The surface this nanobody covers centres on the end of a helix and the short loop that leads from it into a strand. It offers exposed backbone, a proline to pack against and a scattering of charges around the rim. It belongs to a polymerase beta nucleotidyltransferase domain-containing protein from Betaproteobacteria. The structures and binding effects described here may be plausible, but all are computed and none has been measured.

The target sequence: MIDDGLFDAIKRLREWAQARPHVRRLWVYGSRLKGVQRTDSDIDIAMEIDPVGNDETARDSWGCHRTEWETEMTALVPYEVHLQDYDLTNPTSRVVTYIGCCAALVYQRDDVAGG

The starting nanobody: QVQLQESGGGLVQAGGSLRLSCAASGNTSSINKEGWYRQAPGKERELVASILRDGIINYADSVKGRFTISRDNAKNTVYLQMNSLKPEDTAVYYCAAILLIYDSSGYPPKKAYFYWGQGTQVTVSS

This is the structural model for those sequences.
């Protein structure tokens, strides 16, 4: 069960994502999902994006903005946010594998089809 | 921009207490989150405790029940009361603040800025 502190944090991260057209989905994953009250002060967030502005690829956008996005999200929640890219074009990614079995989807943009 | 001035570090016997202070000056109205980090030699910097503008607090598991973060808004000062200190708590402790700058539309934040204090040494002897 998600405690009240984690629930509020997730709500704030959803609002952050809703205001940003490039964000497709967010997940909470890692050990924090299983026992937030007894784990480290970090929260693991995976994010799927469209390329920002005129960037050719999502990878380019991540290169330019990861630290900025992570700092913005960390400012909104009591935890330190560890932000990871979720990119289906890299199917051997540990993040992609972990999301497939062991994560909670916490935001999905309206135009993103289930899946 | 914000300046952070830490104080209160020092040498203390195991089981003892210290109180760290972090006085903020400058654009303090834009601070959305304050916290204490620590870094022991050869280790990565870790979050110890944080407090949001609205008062929500978090602690690392290793200090929960022993350390208390608090804020005096009138003095723009954040405190870390450290009790039951252990040699494992030996580290340089850093105050940090994250500012959120909004444009006229308000939410979501326009930009976030991370500021650090100079660090203060805490040494816990056995």
């Amino acid at each position: 069960m998600i405690d009240d502190g984690l629930f509020d944090a997730i709500k704030r991260l959803r609002e952050w994502a809703q205001a940003r057209p490039h964000v497709r989905r967010l997940w909470v994953y890692g050990s924090r999902l299983k026992g937030v009250q007894r784990t480290d002060s970090d929260i693991d967030i995976a994010m799927e994006i469209d390329p920002v502005g005129n960037d050719e690829t999502a990878r380019d956008s991540w290169g330019c903005h990861r630290t900025e996005w992570e700092t913005e999200m960390t400012a909104l929640v009591p935890y330190e946010v560890h932000l990871q890219d979720y990119d289906l074009t890299n199917p051997t990614s540990r993040v992609v594998t972990y999301i497939g079995c062991c994560a909670a989807l916490v935001y999905q943009r309206d135009d993103v089809a289930g899946g | 921009q914000v300046q952070l001035q830490e104080s209160g570090g020092g040498l203390v016997q195991a089981g003892g207490s210290l109180r760290l202070s972090c006085a903020a000056s400058g654009n303090t109205s834009s601070i959305n989150k304050e916290g204490w980090y620590r870094q022991a030699p050869g280790k990565e910097r870790e979050l110890v405790a944080s407090i949001l503008r609205d008062g929500i607090i978090n602690y690392a598991d290793s200090v929960k029940g022993r350390f208390t973060i608090s804020r005096d808004n009138a003095k723009n000062t954040v405190y870390l009361q450290m009790n039951s200190l252990k040699p494992e708590d030996t580290a340089v402790y850093y105050c940090a603040a994250i500012l959120l700058i909004y444009d006229s539309s308000g939410y979501p934040p326009k930009k976030a800025y991370f500021y650090w204090g100079q660090g203060t040494q805490v040494t816990v002897s056995s």

Residues are numbered sequentially along each chain, with no antibody numbering scheme. At the outset, the nanobody's CDR1 hydrogen-bonds to the target's backbone where the helix ends, CDR2 gathers around the target's Pro78, and CDR3 lies along the helix. Each candidate is made from the best design so far, the current lead, and compared with it. The residues changed are always the nanobody's, and those they touch are the target's.

The first candidate has tyrosine in place of Asn32 and phenylalanine in place of Tyr59. Asn32, in CDR1, hydrogen-bonds to the backbone of Ala75, while Tyr59, in CDR2, only grazes Ser41. The predicted effect is negative, and the pair is dropped. No reliable pose emerges. Losing the asparagine's hydrogen bond is a possible cause, but the two changes cannot be judged separately here.

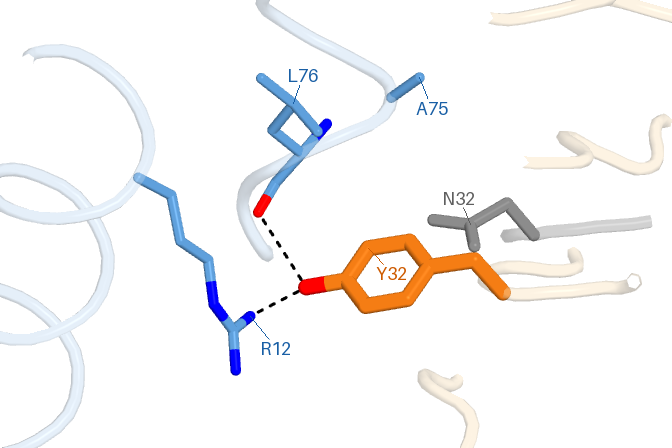
Tyrosine in place of Asn32 near the target's Arg12, Ala75 and Leu76, with the old side chain gray, the new one orange and target residues blue. Here and below, any dashes link polar atoms that lie close in one sampled model; the discussion ignores those that don't recur across predictions.

Next comes isoleucine in place of Asn58, a CDR2 residue resting against Pro78 and Tyr79. This has a negative predicted effect, and the complex cannot be modelled with confidence. A hydrophobic residue might seem suited to those two rings, but isoleucine branches close to the backbone and may be the wrong shape for the space.

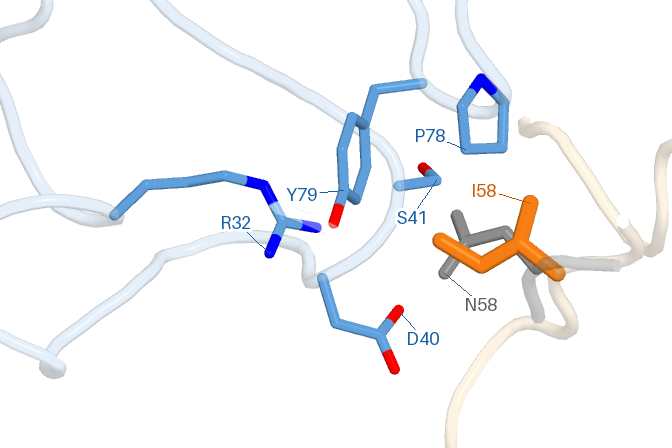
Isoleucine in place of Asn58, with the target's Asp40, Ser41, Pro78 and Tyr79.

In CDR3, a candidate puts tyrosine in place of Pro109, which just brushes Arg20. The predicted effect is positive, and this becomes the current lead. Tyr109 packs against Ala19 and Arg20 and hydrogen-bonds to the backbone of Ala19. The longer aromatic side chain probably helps by reaching a surface that proline leaves mostly uncovered.

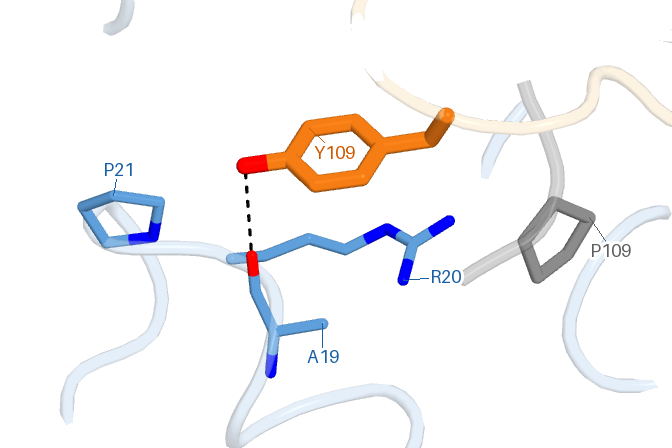
Tyrosine in place of Pro109 beside the target's Ala19, Arg20 and Pro21, with the old binder laid onto the new pose.

Another candidate carries phenylalanine in place of Asn32, the hydrogen-bond partner of the Ala75 backbone. Here the predicted effect is strongly negative, with no trustworthy pose. Both designs with a ring at this position have lost ground, which suggests that the end of the helix prefers a compact polar neighbour.

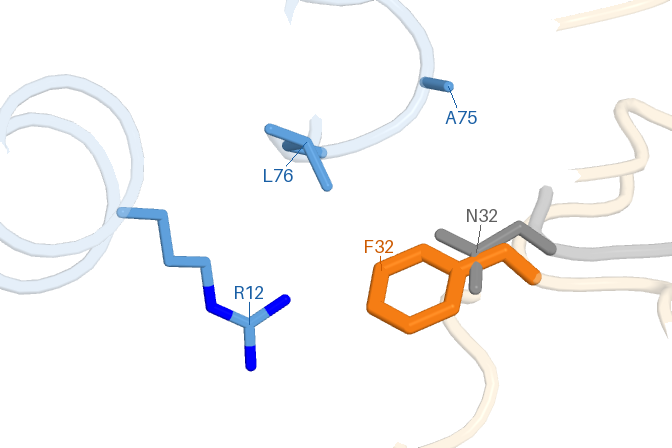
Phenylalanine in place of Asn32, near the target's Arg12, Ala75 and Leu76.

Then there is asparagine in place of Lys111, a CDR3 residue that forms a salt bridge with Glu68 in the current lead. The change has a large negative predicted effect and leaves the binding arrangement uncertain. Asparagine is shorter and uncharged, so it presumably cannot hold CDR3 to this acidic part of the helix.

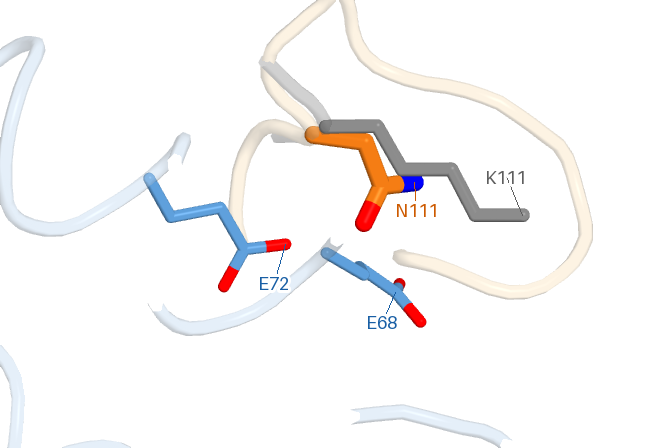
Asparagine in place of Lys111, with the target's Glu68 and Glu72.

One position along, phenylalanine goes in place of Ala112, whose methyl group sits against Thr71 and Glu72. The predicted effect is sharply negative, and no convincing complex results. If even alanine reaches the helix, there is probably little room for a ring.

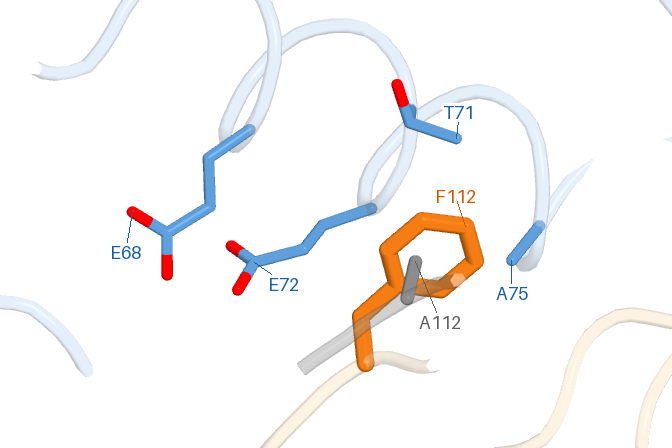
Phenylalanine in place of Ala112, facing the target's Glu68, Thr71, Glu72 and Ala75.

The next candidate has glutamine in place of Ile98, which packs on Thr74 and Ala75 from the base of CDR3. Its predicted effect is strongly negative, and the pose is unresolved. The methyl groups of threonine and alanine form a small nonpolar patch, likely better covered by isoleucine than by an amide that needs hydrogen-bond partners.

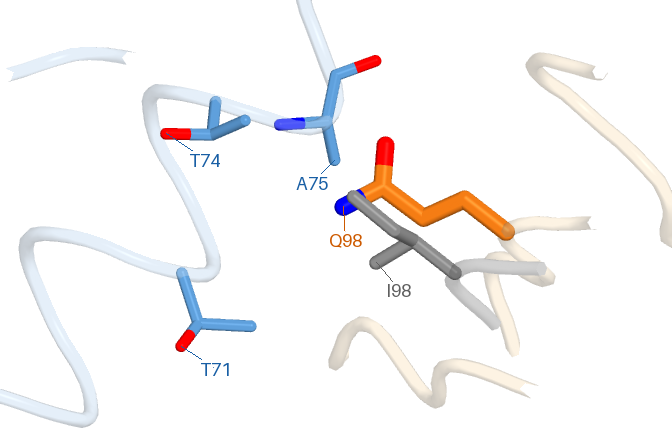
Glutamine in place of Ile98, with the target's Thr71, Thr74 and Ala75.

Two changes now arrive together: alanine in place of Asn58 and leucine in place of Phe114. In the current lead, Asn58 packs on Pro78 and Tyr79 and also hydrogen-bonds to the backbone of Asp40, while Phe114, in CDR3, leans on Thr71. The predicted effect is positive, so both are carried forward.

Ala58 keeps the packing without the hydrogen bond, and Leu114 hardly reaches Thr71. Elsewhere, Tyr109 loses its hold on Ala19. These thinner contacts do not explain the gain, and neither change can take the credit alone. A small residue at 58 may simply fit more easily, which would agree with the isoleucine result.

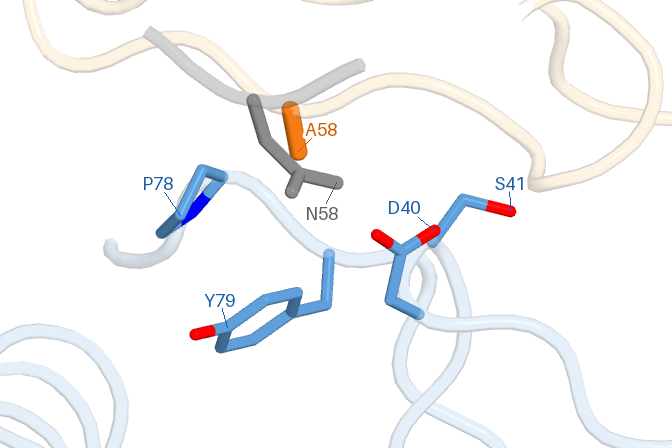
Alanine in place of Asn58, with the target's Asp40, Ser41, Pro78 and Tyr79.

Another pair is threonine in place of Lys33 and glycine in place of Ser50. Lys33, in CDR1, hydrogen-bonds to the backbone of Thr74, Val77 and Tyr79 and packs on Ala75 and Pro78. Ser50, in CDR2, hydrogen-bonds to the backbone of Pro78. Together they have a heavily negative predicted effect, and no dependable pose is found. Both changes remove side chains that grip the target's backbone, so either could be responsible.

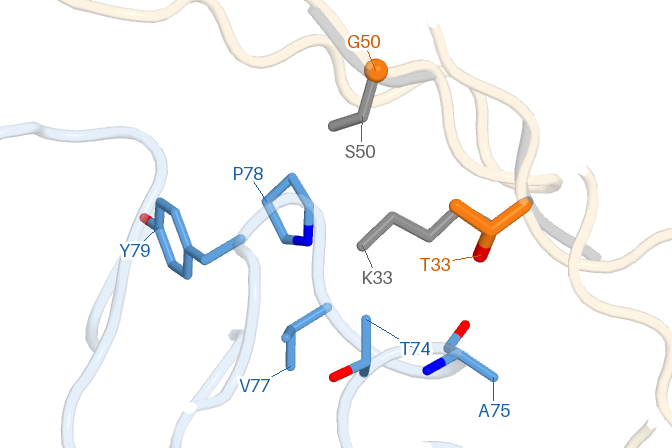
Threonine in place of Lys33 and glycine in place of Ser50, laid onto the earlier design's pose beside the target's Thr74, Ala75, Val77, Pro78 and Tyr79.

Back in CDR3, a candidate has lysine in place of Ala112, next to Thr71 and Glu72. The predicted effect is negative by a wide margin, and the nanobody cannot be placed with confidence. A positive charge looks attractive beside a glutamate, but as with phenylalanine, lack of space seems to matter more.

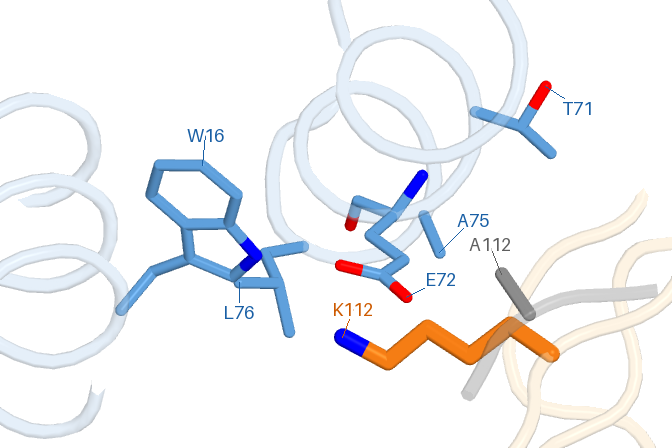
Lysine in place of Ala112, laid onto the earlier design's pose near the target's Thr71, Glu72 and Ala75.

Nearby, arginine goes in place of Leu114, which makes only glancing contact with Thr71. This candidate's predicted effect is positive, and it takes over as the current lead. Arg114 forms a salt bridge with Glu80 on the target's strand. In the nanobody's framework, Leu47 also gains a backbone hydrogen bond to Ser41, and Asp61 comes to rest against Asp40. The likely benefit is that a long, charged side chain finds a partner from a position that was contributing little.

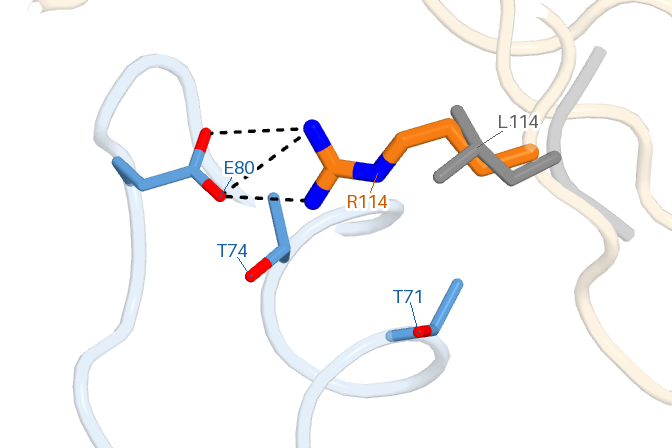
Arginine in place of Leu114, with the target's Thr71, Thr74 and Glu80.

The following candidate has arginine in place of Ser50, whose hydroxyl bonds to the backbone of Pro78. A large negative effect is predicted, with no credible pose. Serine sits close against the target's loop, where arginine probably has no room and cannot reproduce that short-range bond.

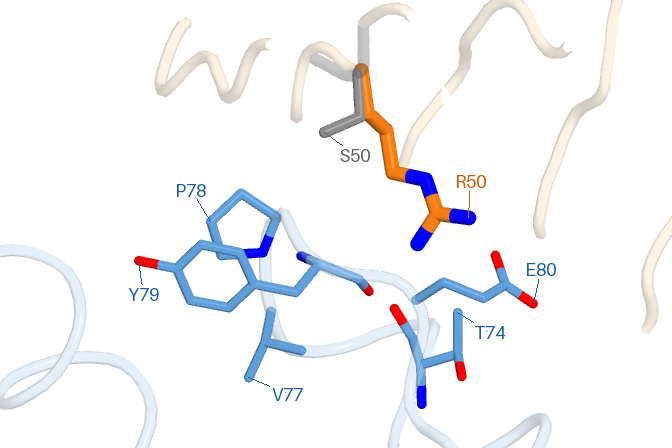
Arginine in place of Ser50, laid onto the earlier design's pose along the target's Val77, Pro78, Tyr79 and Glu80.

Further along CDR2 comes arginine in place of Ile56, another residue packed on Pro78. The predicted effect is neutral, and the current lead stays. Arg56 packs against Asp8 and forms a salt bridge with it, but it leaves Pro78 and comes close to the like-charged Arg12. The gain and the costs may roughly cancel.

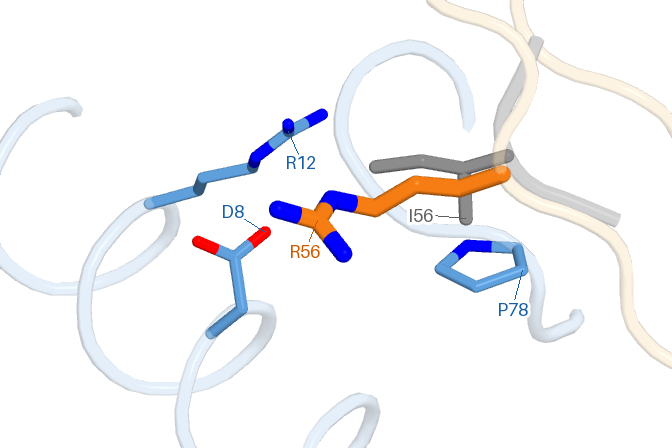
Arginine in place of Ile56, with the target's Asp8, Arg12 and Pro78.

A further candidate puts asparagine in place of Ala112, against Thr71 and Glu72. Its predicted effect is strongly negative. Asn112 still packs on both residues, and the nanobody's Leu52 picks up Leu76. However, Lys111 loses its salt bridge with Glu68, Tyr109 leaves Arg20, and the framework's Tyr37 stops packing on Glu80. Even modest extra bulk appears to displace the surrounding contacts, which fits the phenylalanine and lysine results.

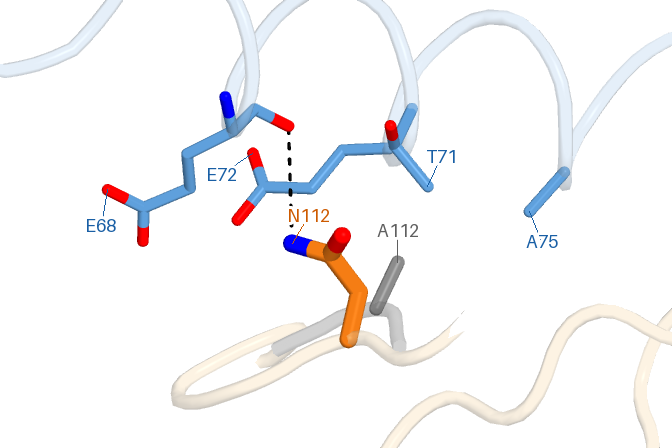
Asparagine in place of Ala112, with the target's Glu68, Thr71, Glu72 and Ala75.

Next is serine in place of Ile57, a CDR2 residue that only skims Pro78. The predicted effect is essentially nil, and the change is not kept. Ser57 is just as peripheral, which probably explains the indifference. The nanobody's Leu52 gains contact with Leu76, and Tyr109 recovers its packing and hydrogen bond at Ala19, without any clear benefit.

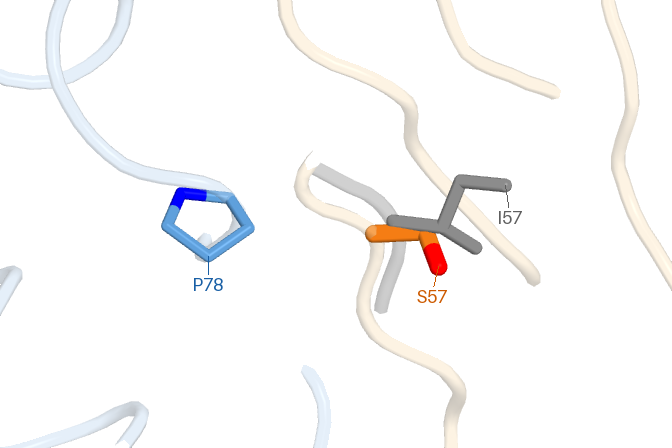
Serine in place of Ile57, near the target's Pro78.

Aspartate in place of Ser50 alters the side chain that hydrogen-bonds to the Pro78 backbone. The predicted effect is negative. Asp50 packs on Pro78 but makes no hydrogen bond to it. Although Tyr109 regains Ala19, Lys33 loses its packing on Pro78 and Ala58 its packing on Tyr79. A backbone carbonyl needs a donor, which a charged aspartate cannot supply. Taken with the arginine result, this points to a need for a small, neutral donor.

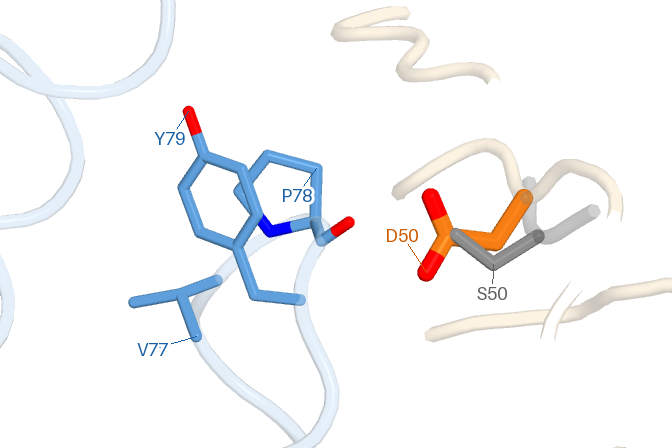
Aspartate in place of Ser50, with the target's Val77, Pro78 and Tyr79.

Also in CDR2, a candidate has serine in place of Leu52, which covers Val77 and Pro78. The predicted effect is strongly negative. Ser52 makes no lasting contact with the target. Lys33 also loses its packing on Ala75 and Pro78, and Leu47 its backbone hydrogen bond to Ser41. Leucine's hydrophobic bulk seems both to cover the loop and to keep other nanobody residues seated.

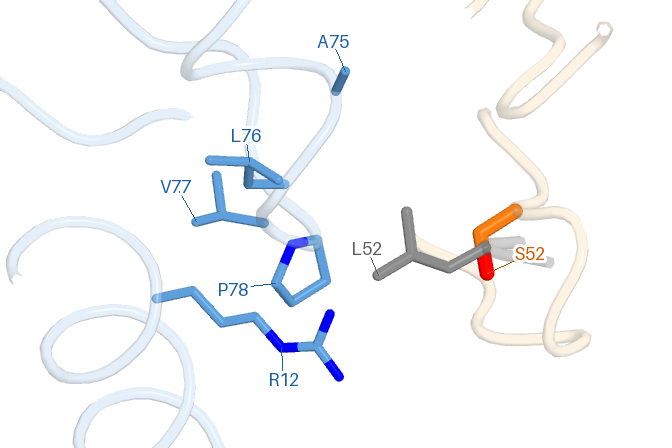
Serine in place of Leu52, with the target's Leu76, Val77 and Pro78.

Now threonine goes in place of Lys33 with no accompanying change. In the current lead, this lysine bonds to the backbone of Thr74, Val77 and Tyr79 and packs on Thr74, Ala75 and Pro78. The predicted effect is severely negative, and no reliable pose remains. Lysine's amino group can donate to several carbonyls at once, an arrangement threonine is probably too short to reach. This change alone could account for the earlier paired result, leaving the effect of glycine at 50 unknown.

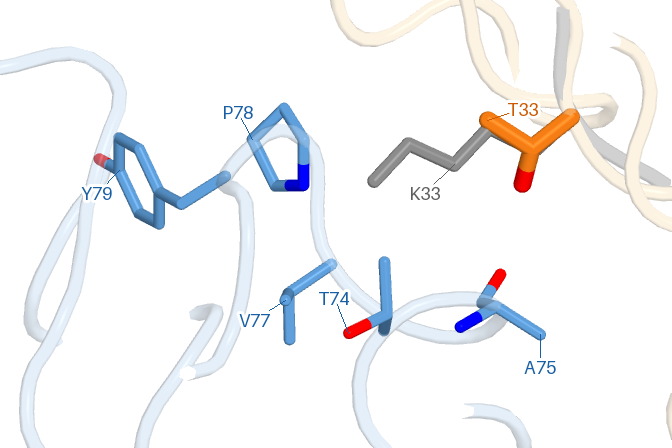
Threonine in place of Lys33, laid onto the earlier design's pose beside the target's Thr74, Ala75, Val77, Pro78 and Tyr79.

The best design overall is the candidate that introduced Arg114. It differs from the start in having alanine in place of Asn58, tyrosine in place of Pro109 and arginine in place of Phe114. The combined predicted effect is strongly positive, and the interface is modelled with confidence.

Its sequence: QVQLQESGGGLVQAGGSLRLSCAASGNTSSINKEGWYRQAPGKERELVASILRDGIIAYADSVKGRFTISRDNAKNTVYLQMNSLKPEDTAVYYCAAILLIYDSSGYPYKKAYRYWGQGTQVTVSS

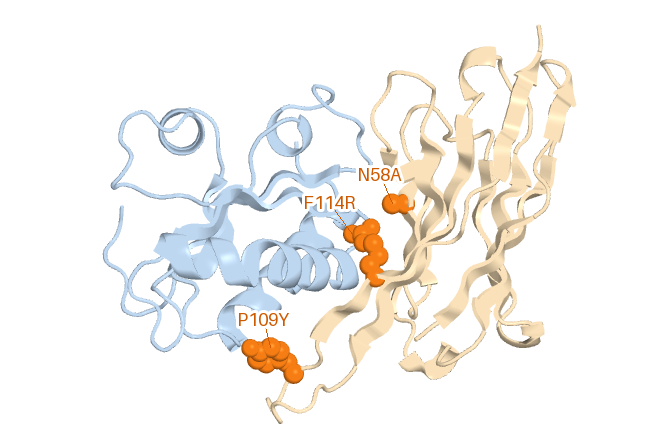
The whole final complex, with the target pale blue, the binder pale orange and the side chains that differ from the start as orange spheres.

For this target, the predictions favor a binder that grips the exposed backbone from Thr74 to Tyr79. On the nanobody, that means lysine at 33 and compact polar donors at 32 and 50, here asparagine and serine. Hydrophobic side chains belong around them, with Leu52 over the target's Val77 and Pro78, and Ile98 over its Thr74 and Ala75. Position 112 should stay as small as alanine. Alanine also suits 58, though it was tested only alongside another change.

Toward the rim, the predictions favor longer side chains: Lys111 for the target's Glu68, Arg114 for its Glu80, and Tyr109 against its Arg20. Positions 56 and 57 each tolerate the one change tried. The things to avoid are rings at 32, charged residues at 50, isoleucine at 58, extra bulk at 112, polar replacements at 52 and 98, and short, uncharged substitutes for the lysines at 33 and 111. Added charge pays off in these models where it has both room and a partner, with no like charge close by.